Q: The target is a tetratricopeptide repeat protein from Betaproteobacteria.

Target sequence: MAQHFRFLFQRVCLAFLLAAWLPAPAAQAKEPMTQQQALRTLNHSNPQRRFEAMNRLAVIGTADAADAVLPRLHDKEPGLRNVALGTVWQMWGRTGDKEIDTLYGDGTAEMKEGNVLEAIRIFSDIIAKRPAFAEAWNKRATLYFMVGQFELSMQDCEEVLKRAPKHFGALSGYAQMLAERDQPEKALELMQRAVAVNPNMVNAELLMADLRRRIEIKRKQMV

Starting binder: MKEIEKLFKNLEDLLRNVYFLSFMLSPEEFKDFLSGFSPEIKEEIRKYFKERGLYLPEEYLEN

Backbone model:
Amino acid sequence: MAQHFRFLFQRVCLAFLLAAWLPAPAAQAKEPMTQQQALRTLNHSNPQRRFEAMNRLAVIGTADAADAVLPRLHDKEPGLRNVALGTVWQMWGRTGDKEIDTLYGDGTAEMKEGNVLEAIRIFSDIIAKRPAFAEAWNKRATLYFMVGQFELSMQDCEEVLKRAPKHFGALSGYAQMLAERDQPEKALELMQRAVAVNPNMVNAELLMADLRRRIEIKRKQMV
Amino acid sequence: MKEIEKLFKNLEDLLRNVYFLSFMLSPEEFKDFLSGFSPEIKEEIRKYFKERGLYLPEEYLEN
């Protein structure tokens, strides 16, 4: 008899205490989208749904899935084009491997502090451990450019493009270095590919116009 | 910040690099890169882009 009352009282008290401790918003919270759910939502007819999907991917999306976001750089909504730009860059910098993603963060932190040689060392370590991670090559290409190692920078841009052919950062950076080295035909081809992926590079038109002019001058001189 | 400026041989080298990096970095990274420069260098960057008809968001040059 005493055991029955204690058991029943204990069950009632436990249920009451658990209900009192759960805040209503937390108890009603929906599970956030997975990467796959967000990827399926990228082409939704409702722009608010596309916005939510891209915001989710900016937080959890990985480089393997970044190509799926690239069409949103042509979104009908101009504001969503800017969201897509940020989302793609975030996804390019994430592998889903905790060790690699931690090293990547260390590398970008050194880069931000201006510790270029240390950042090169870190991205080289990432490349050795995960050679398929295109953004690690792109970061090292950027750092080599900053210190005037243009041949090494161009070599790393080629490695980016083998892995991520639509990487408009590497396409445009490589094109600029080729333009400086009197290869305007190849530079224009790479810039055209970059603009095709990302039509929002406002300054790209001026570079391409200059490249077309230089190519025309060279053609006239070949007679 | 001052360390960033020392990476470059001179002002002309710095300005050329800023233009090239505007394509190679994310918008967030490029804004962070510019934030490391002195107000004097930021004004030189503004002049460089303006003289060439190049777009640069004004918020990237805020101190």
């Amino acid at each position: 008899m005493a055991q029955h009352f204690r058991f029943l009282f204990q069950r009632v008290c436990l249920a009451f205490l658990l209900a009192a401790w759960l805040p209503a918003p937390a108890a009603q919270a929906k599970e956030p989208m997975t990467q796959q759910q967000a990827l399926r939502t990228l082409n939704h007819s409702n722009p608010q749904r596309r916005f939510e999907a891209m915001n989710r991917l900016a937080v959890i999306g990985t480089a393997d899935a970044a190509d799926a976001v690239l069409p949103r750089l042509h979104d009908k909504e101009p504001g969503l084009r800017n969201v897509a730009l940020g989302t793609v860059w975030q996804m390019w910098g994430r592998t889903g491997d905790k060790e690699i993603d931690t090293l990547y963060g260390d590398g970008t932190a050194e880069m931000k502090e201006g510790n270029v040689l240390e950042a090169i060392r870190i991205f080289s370590d990432i490349i050795a451990k995960r050679p398929a991670f295109a953004e690690a090559w792109n970061k090292r290409a950027t750092l080599y450019f900053m210190v005037g190692q243009f041949e090494l920078s161009m070599q790393d841009c080629e490695e980016v493009l083998k892995r991520a052919p639509k990487h408009f950062g590497a396409l445009s950076g490589y094109a600029q270095m080729l333009a400086e080295r009197d290869q305007p035909e190849k530079a224009l081809e790479l810039m055209q590919r970059a603009v095709a992926v990302n039509p929002n590079m406002v300054n790209a038109e001026l570079l391409m116009a200059d490249l077309r002019r230089r190519i025309e001058i060279k053609r006239k001189q070949m007679v | 910040m001052k360390e960033i400026e020392k990476l470059f041989k001179n002002l002309e080298d710095l300005l050329r690099n800023v233009y090239f990096l505007s394509f190679m970095l994310s918008p967030e990274e490029f804004k962070d890169f510019l934030s490391g420069f002195s107000p004097e260098i930021k004004e030189e960057i503004r002049k460089y882009f303006k003289e060439r008809g190049l777009y640069l968001p004004e918020e990237y040059l805020e101190n």

A: The structures here are models, and their effects on binding are estimates that no experiment has tested.

Q: The starting binder is the template, the best design so far. If it differed only by F to H at position 20 and R to N at position 52, would predicted binding stay the same?

A: Yes, roughly. On the binder's second helix, H20 keeps the old ring's packing against target F145, Q176 and E180 and adds a hydrogen bond to E180. Stripping water from the polar groups may offset that bond. Binder position 52 loses only a faint touch on target L206. Neither swap is kept.

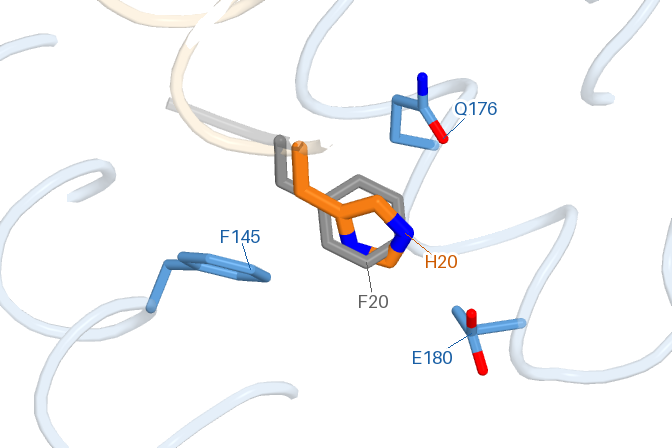
F to H at binder position 20 beside target F145, Q176 and E180, with the old side chain gray, the new one orange and target residues blue. Throughout, dashed lines are the polar contacts of just the one model drawn; only those that persist from model to model count as bonds in the text.

Q: Any binding penalty from M to Y at position 24 and Y to T at position 55?

A: Yes, a predicted penalty, so the template stays. Binder M24 lies against target T142, F145 and G173. Tyrosine leaves F145 and reaches toward C157, G169 and A170, where a rigid ring may fit less comfortably than a flexible chain. The binder's loop position 55 keeps its backbone hydrogen bond to target N203. Either swap could be responsible.

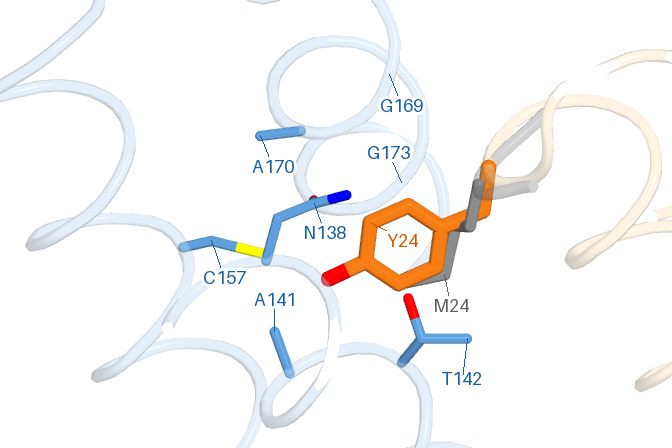
M to Y at position 24, with target A141, T142, C157, G169 and G173.

Q: Take N to S at position 17, Y to L at position 19 and L to M at position 25. Where does that variant land relative to the template?

A: Above it in predicted binding, so it becomes the template. Binder S17 still rests on target F145, and L19 settles against target Q176, which the tyrosine only grazed. Binder M25 actually touches target T142 more lightly than leucine did, while the unchanged F20 gains packing on target T142 and G173. The helix may sit better overall, but no single swap can be credited.

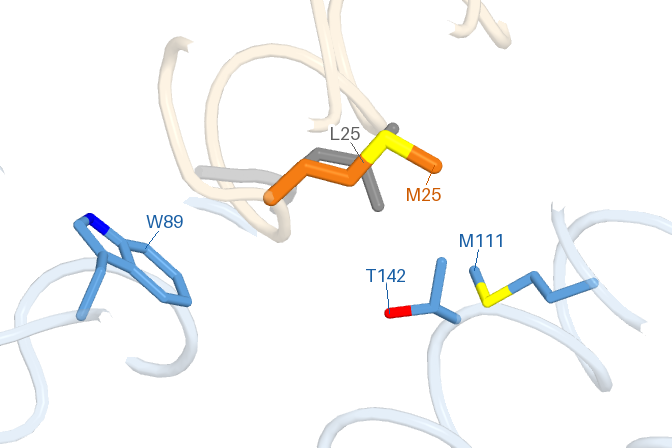
L to M at position 25, with target W89, M111 and T142.

Q: E to K at position 3 with F to V at position 20: keep or toss?

A: Keep; modeled binding improves, and this is the new template. On the binder's first helix, E3 had no lasting contact, whereas K3 lies against target G114 and hydrogen-bonds to N115. Binder V20 gives up target T142 and G173 but packs against F145, Q176 and M177. The added polar contact, the smaller side chain or both could account for the gain.

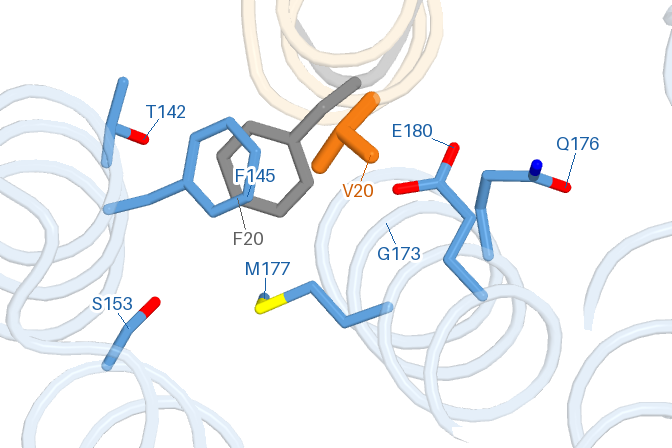
F to V at position 20, with target T142, F145, G173, Q176 and M177.

Q: Would predicted binding hold steady with L to Y at position 7, S to P at position 17 and M to I at position 25?

A: No, it would fall, and all three are dropped. Binder Y7 gains packing on target V116 and V147, but I25 loosens the contact with target T142. Binder P17 still meets target F145, though proline lacks the amide hydrogen a helix uses. Strain there might explain why the nearby binder residues L19, V20 and F23 lose contacts.

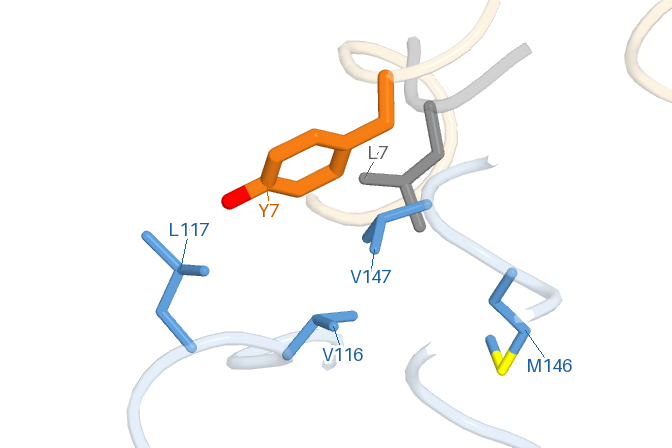
L to Y at position 7, with target V116, M146 and V147.

Q: Does binding pay a price for R to K at position 16, V to P at position 20 and F to L at position 33?

A: None is predicted, and no bonus either. Binder K16 loses arginine's contact with target E180, L33 only brushes target M146, and P20 keeps target F145 and Q176 but not M177. New packing elsewhere, including binder M24 on target F145, may compensate. Evidently proline is tolerable at this helical position. The template stands.

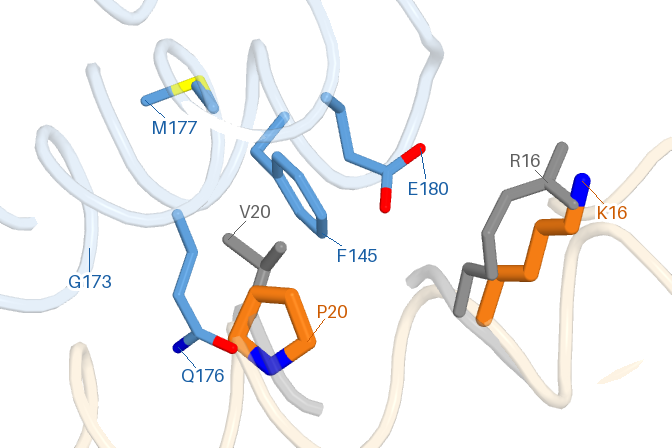
V to P at position 20 and R to K at position 16, with target F145, Q176, M177 and E180.

Q: Where do F to Y at position 23 and E to D at position 28 leave the binder?

A: On par with the template in the predictions, so neither is adopted. Binder F23 nestles among target S172, G173, Q176, M191, N203, A204 and L207. Tyrosine keeps S172 and Q176 and picks up M201, a narrower footprint with no evident cost. Binder D28 loses only a marginal contact with target Q90.

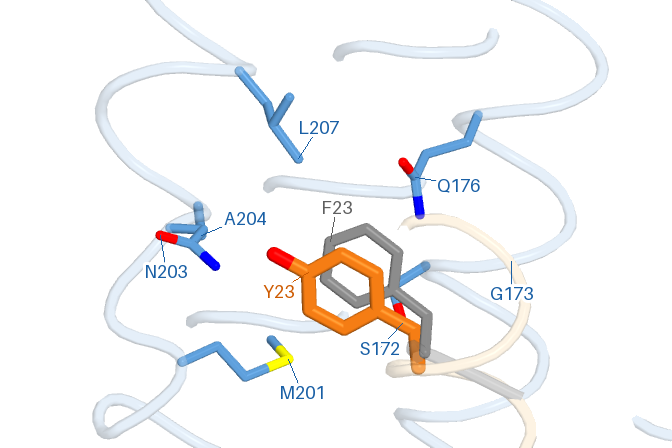
F to Y at position 23, with target S172, Q176, M201, N203, A204 and L207.

Q: Keep or toss D to R at position 32 and F to A at position 49?

A: Either, as predicted binding hardly moves; the template is retained. On the binder's third helix, R32 replaces a salt bridge to target K112 with packing that brings like charges together. That this passes suggests the bridge contributes little. Binder F49 only skimmed target N203, so alanine has little to lose.

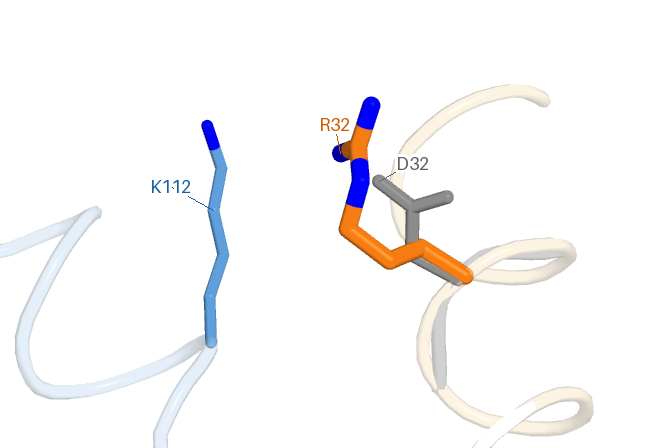
D to R at position 32, with target K112.

Q: Suppose the only differences are F to H at position 8, F to Y at position 23 and S to T at position 26. Is binding unchanged?

A: No, it is expected to decrease, so the template stays. Binder H8 loses a light touch on target M146, and T26 rests on target W89 as serine did. Binder Y23 again lets go of target N203, A204 and L207. Since Y23 was tolerated earlier, its companions or the combination may be at fault; the contacts don't settle it.

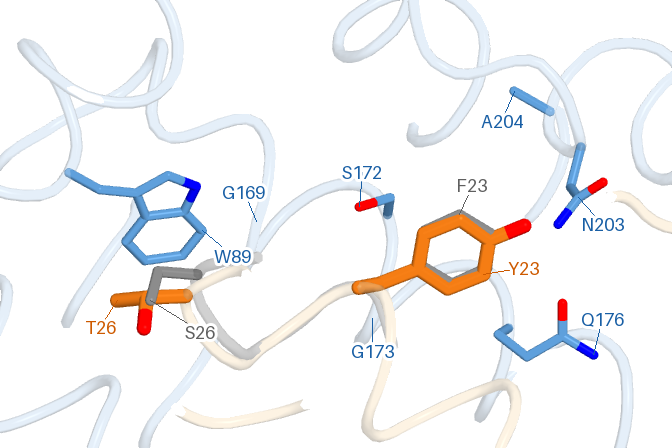
F to Y at position 23 and S to T at position 26, with target W89, S172, Q176 and N203.

Q: Any penalty from R to M at position 16 and L to P at position 54?

A: Yes, the models show one, and both are discarded. Binder M16 still lies against target E180, though without the opposite charge. In the binder's loop, L54 covers target N203, L206 and L207, while proline reaches only N203. Binder L19 and F23 also lose L207, so uncovering those hydrophobic target leucines is a plausible cause.

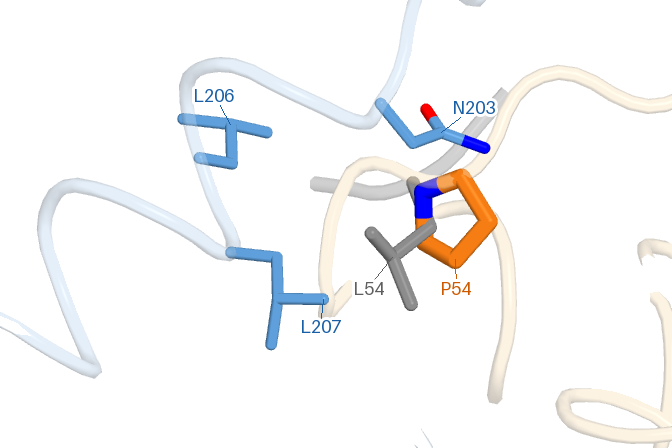
L to P at position 54, with target N203, L206 and L207.

Q: How does a variant with L to Y at position 19, M to Y at position 24 and M to L at position 25 compare with the template?

A: It falls below in predicted binding and is set aside. Binder Y24 reaches target C157 and hydrogen-bonds to S153, but gives up methionine's packing on A141 and T142 and the backbone hydrogen bond to N138. The other swaps restore starting residues: binder Y19 loses target L207, and L25 only grazes target T142. All three could contribute.

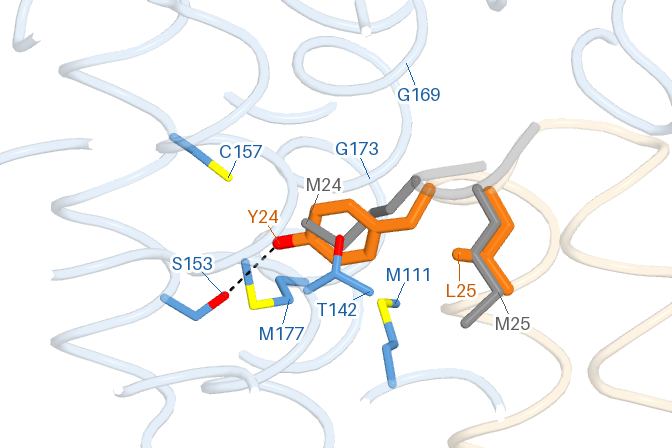
M to Y at position 24 and M to L at position 25, with target T142, S153, C157 and G173.

Q: L to I at position 19 and E to K at position 29: worth keeping?

A: It makes little predicted difference, so the template stands. Binder I19 holds target Q176 but not L207. Reversing the charge at binder position 29 breaks its salt bridge to target K139, and binder D32 loses its bridge to target K112 too. Water may compete for these charges, leaving the pairs worth little.

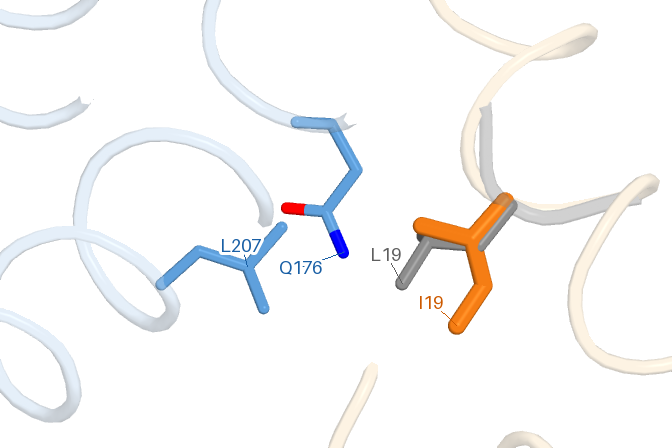
L to I at position 19, with target Q176 and L207.

Q: With just K to A at position 3 and L to V at position 54, would binding stay the same?

A: No, it is predicted to weaken, and neither is kept. Binder A3 loses lysine's contacts with target G114 and N115. Binder V54 is hydrophobic but apparently too short, touching target N203 while missing L206 and L207. Both swaps remove contacts, so their shares can't be separated.

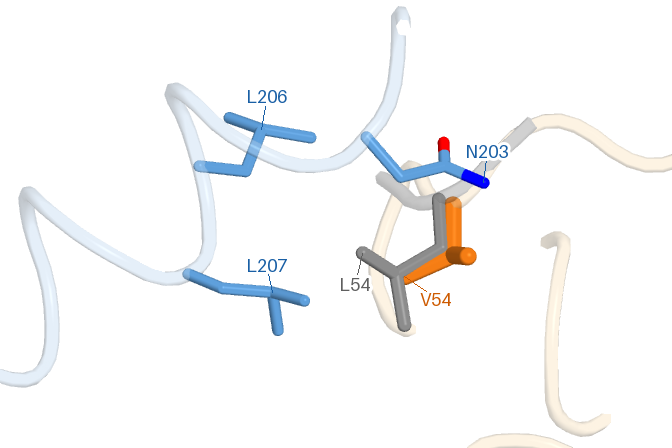
L to V at position 54, with target N203, L206 and L207.

Q: Is there a binding cost to M to Y at position 24, M to V at position 25 and L to T at position 54?

A: Yes, a large predicted one, so the template stays. Binder Y24 again trades target N138, A141 and T142 for S153 and C157, and its hydrogen bond to S153 doesn't rescue the design. Binder V25 makes only glancing contacts, and T54 misses target L206 and L207. Disturbing the central packing and the loop together may compound the damage.

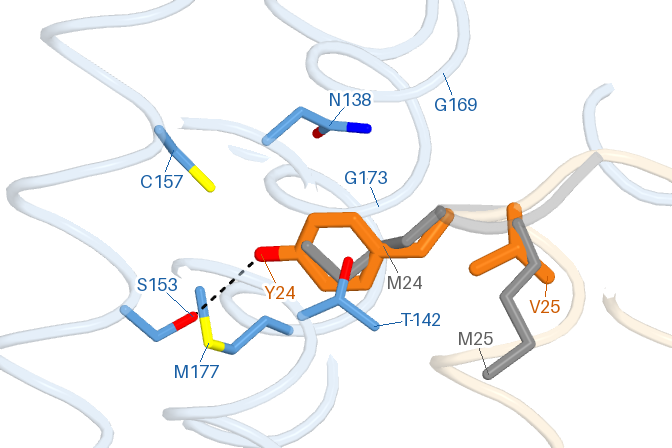
M to Y at position 24 and M to V at position 25, with target N138, T142, S153 and C157.

Q: Where does the binder land with M to W at position 25, S to F at position 26 and F to Y at position 33?

A: Below the template in modeled binding, so these are dropped. Binder W25 adds target M111 and M146 to its contact with T142, F26 adds target Q90 to W89, and Y33 stays on target M146. Yet binder L19, V20 and P27 lose contacts. Bulky rings in this short loop may push their neighbors out of place.

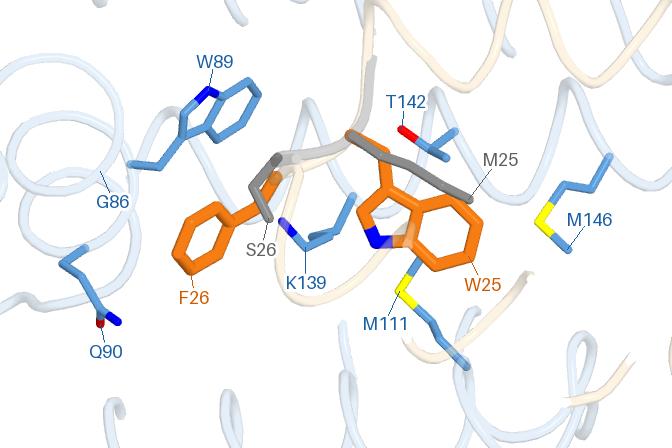
M to W at position 25 and S to F at position 26, with target W89, Q90, M111, T142 and M146.

Q: Keep or toss E to D at position 28 and E to A at position 29?

A: Either; predicted binding is about level, and the template carries on. Binder position 28 brushes target Q90 with both acids. Binder A29 cannot form the salt bridge to target K139, a further sign that this pairing is dispensable.

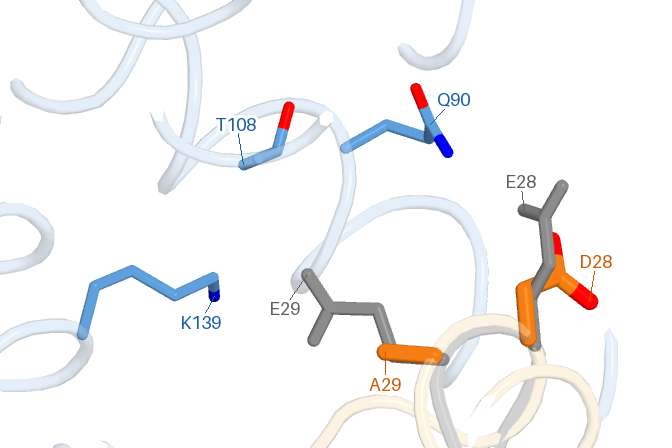
E to A at position 29 and E to D at position 28, with target Q90 and K139.

Q: If V to T at position 20 and E to D at position 29 were the only changes, would binding hold?

A: Yes, it is expected to stay about the same, so the template does too. Threonine resembles valine in shape, and binder T20 keeps target F145 and Q176 while losing M177. Binder D29, though shorter, still forms the salt bridge to target K139.

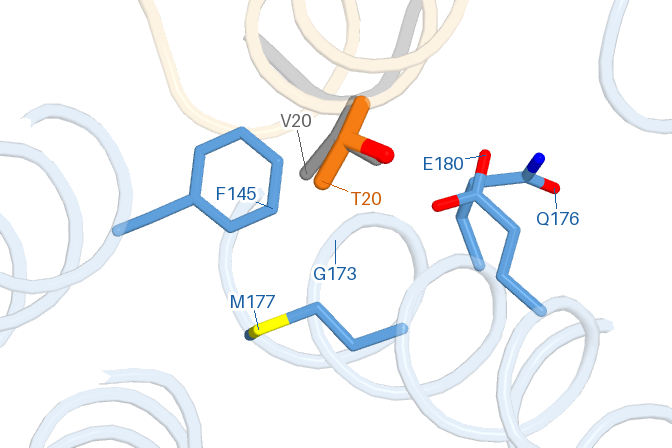
V to T at position 20, with target F145, Q176 and M177.

Q: Any penalty from E to D at position 29 and G to L at position 36?

A: None; the prediction is a bonus, and this becomes the template. Binder D29 preserves the bridge to target K139. On the binder's third helix, G36 had no stable contact, whereas leucine packs against target E113 and G114 and generally favors a helix more. Binder L19 and V20 lose some packing. D29 appeared in the previous, neutral round, making L36 the likelier contributor, though it is never tried alone.

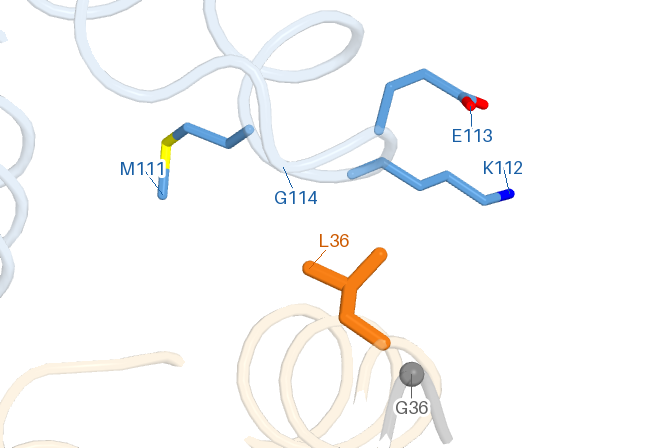
G to L at position 36, with target K112, E113 and G114.

Q: Which design is best overall?

A: That last one, which is predicted to bind far better than the start, with a confidently modeled interface. It carries K3, S17, L19, V20, M25, D29 and L36.

Final binder: MKKIEKLFKNLEDLLRSVLVLSFMMSPEDFKDFLSLFSPEIKEEIRKYFKERGLYLPEEYLEN

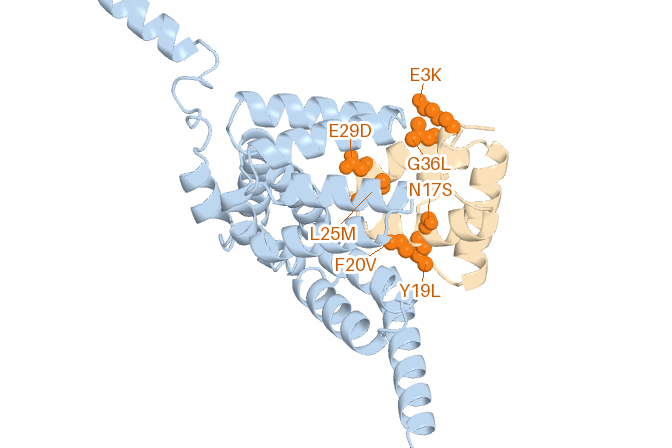
The final complex, with the target pale blue, the binder pale orange and side chains that differ from the start as orange spheres.

Q: What does this target want from a binder?

A: The predictions favor a largely hydrophobic helix face at the center. Binder V20, L21 and M24 gather around target F145, with flexible M24 also reaching A141, T142 and G173, and the ring of F23 sits by target S172, Q176 and L207. Position 20 accepts several side chains, with valine in the best design.

Around that center, they favor leucine at binder position 54 to reach target L206, and a backbone hydrogen bond from position 55 to target N203. Near target G114, they favor lysine at binder position 3 and leucine at 36. Salt bridges from binder positions 29 and 32 appear optional.

Variants with tyrosine at binder position 24, a shorter side chain at 54, proline at 17 or bulky rings at 25 and 26 all fare worse in the models. Each comes with other swaps, so these are patterns to avoid rather than isolated causes.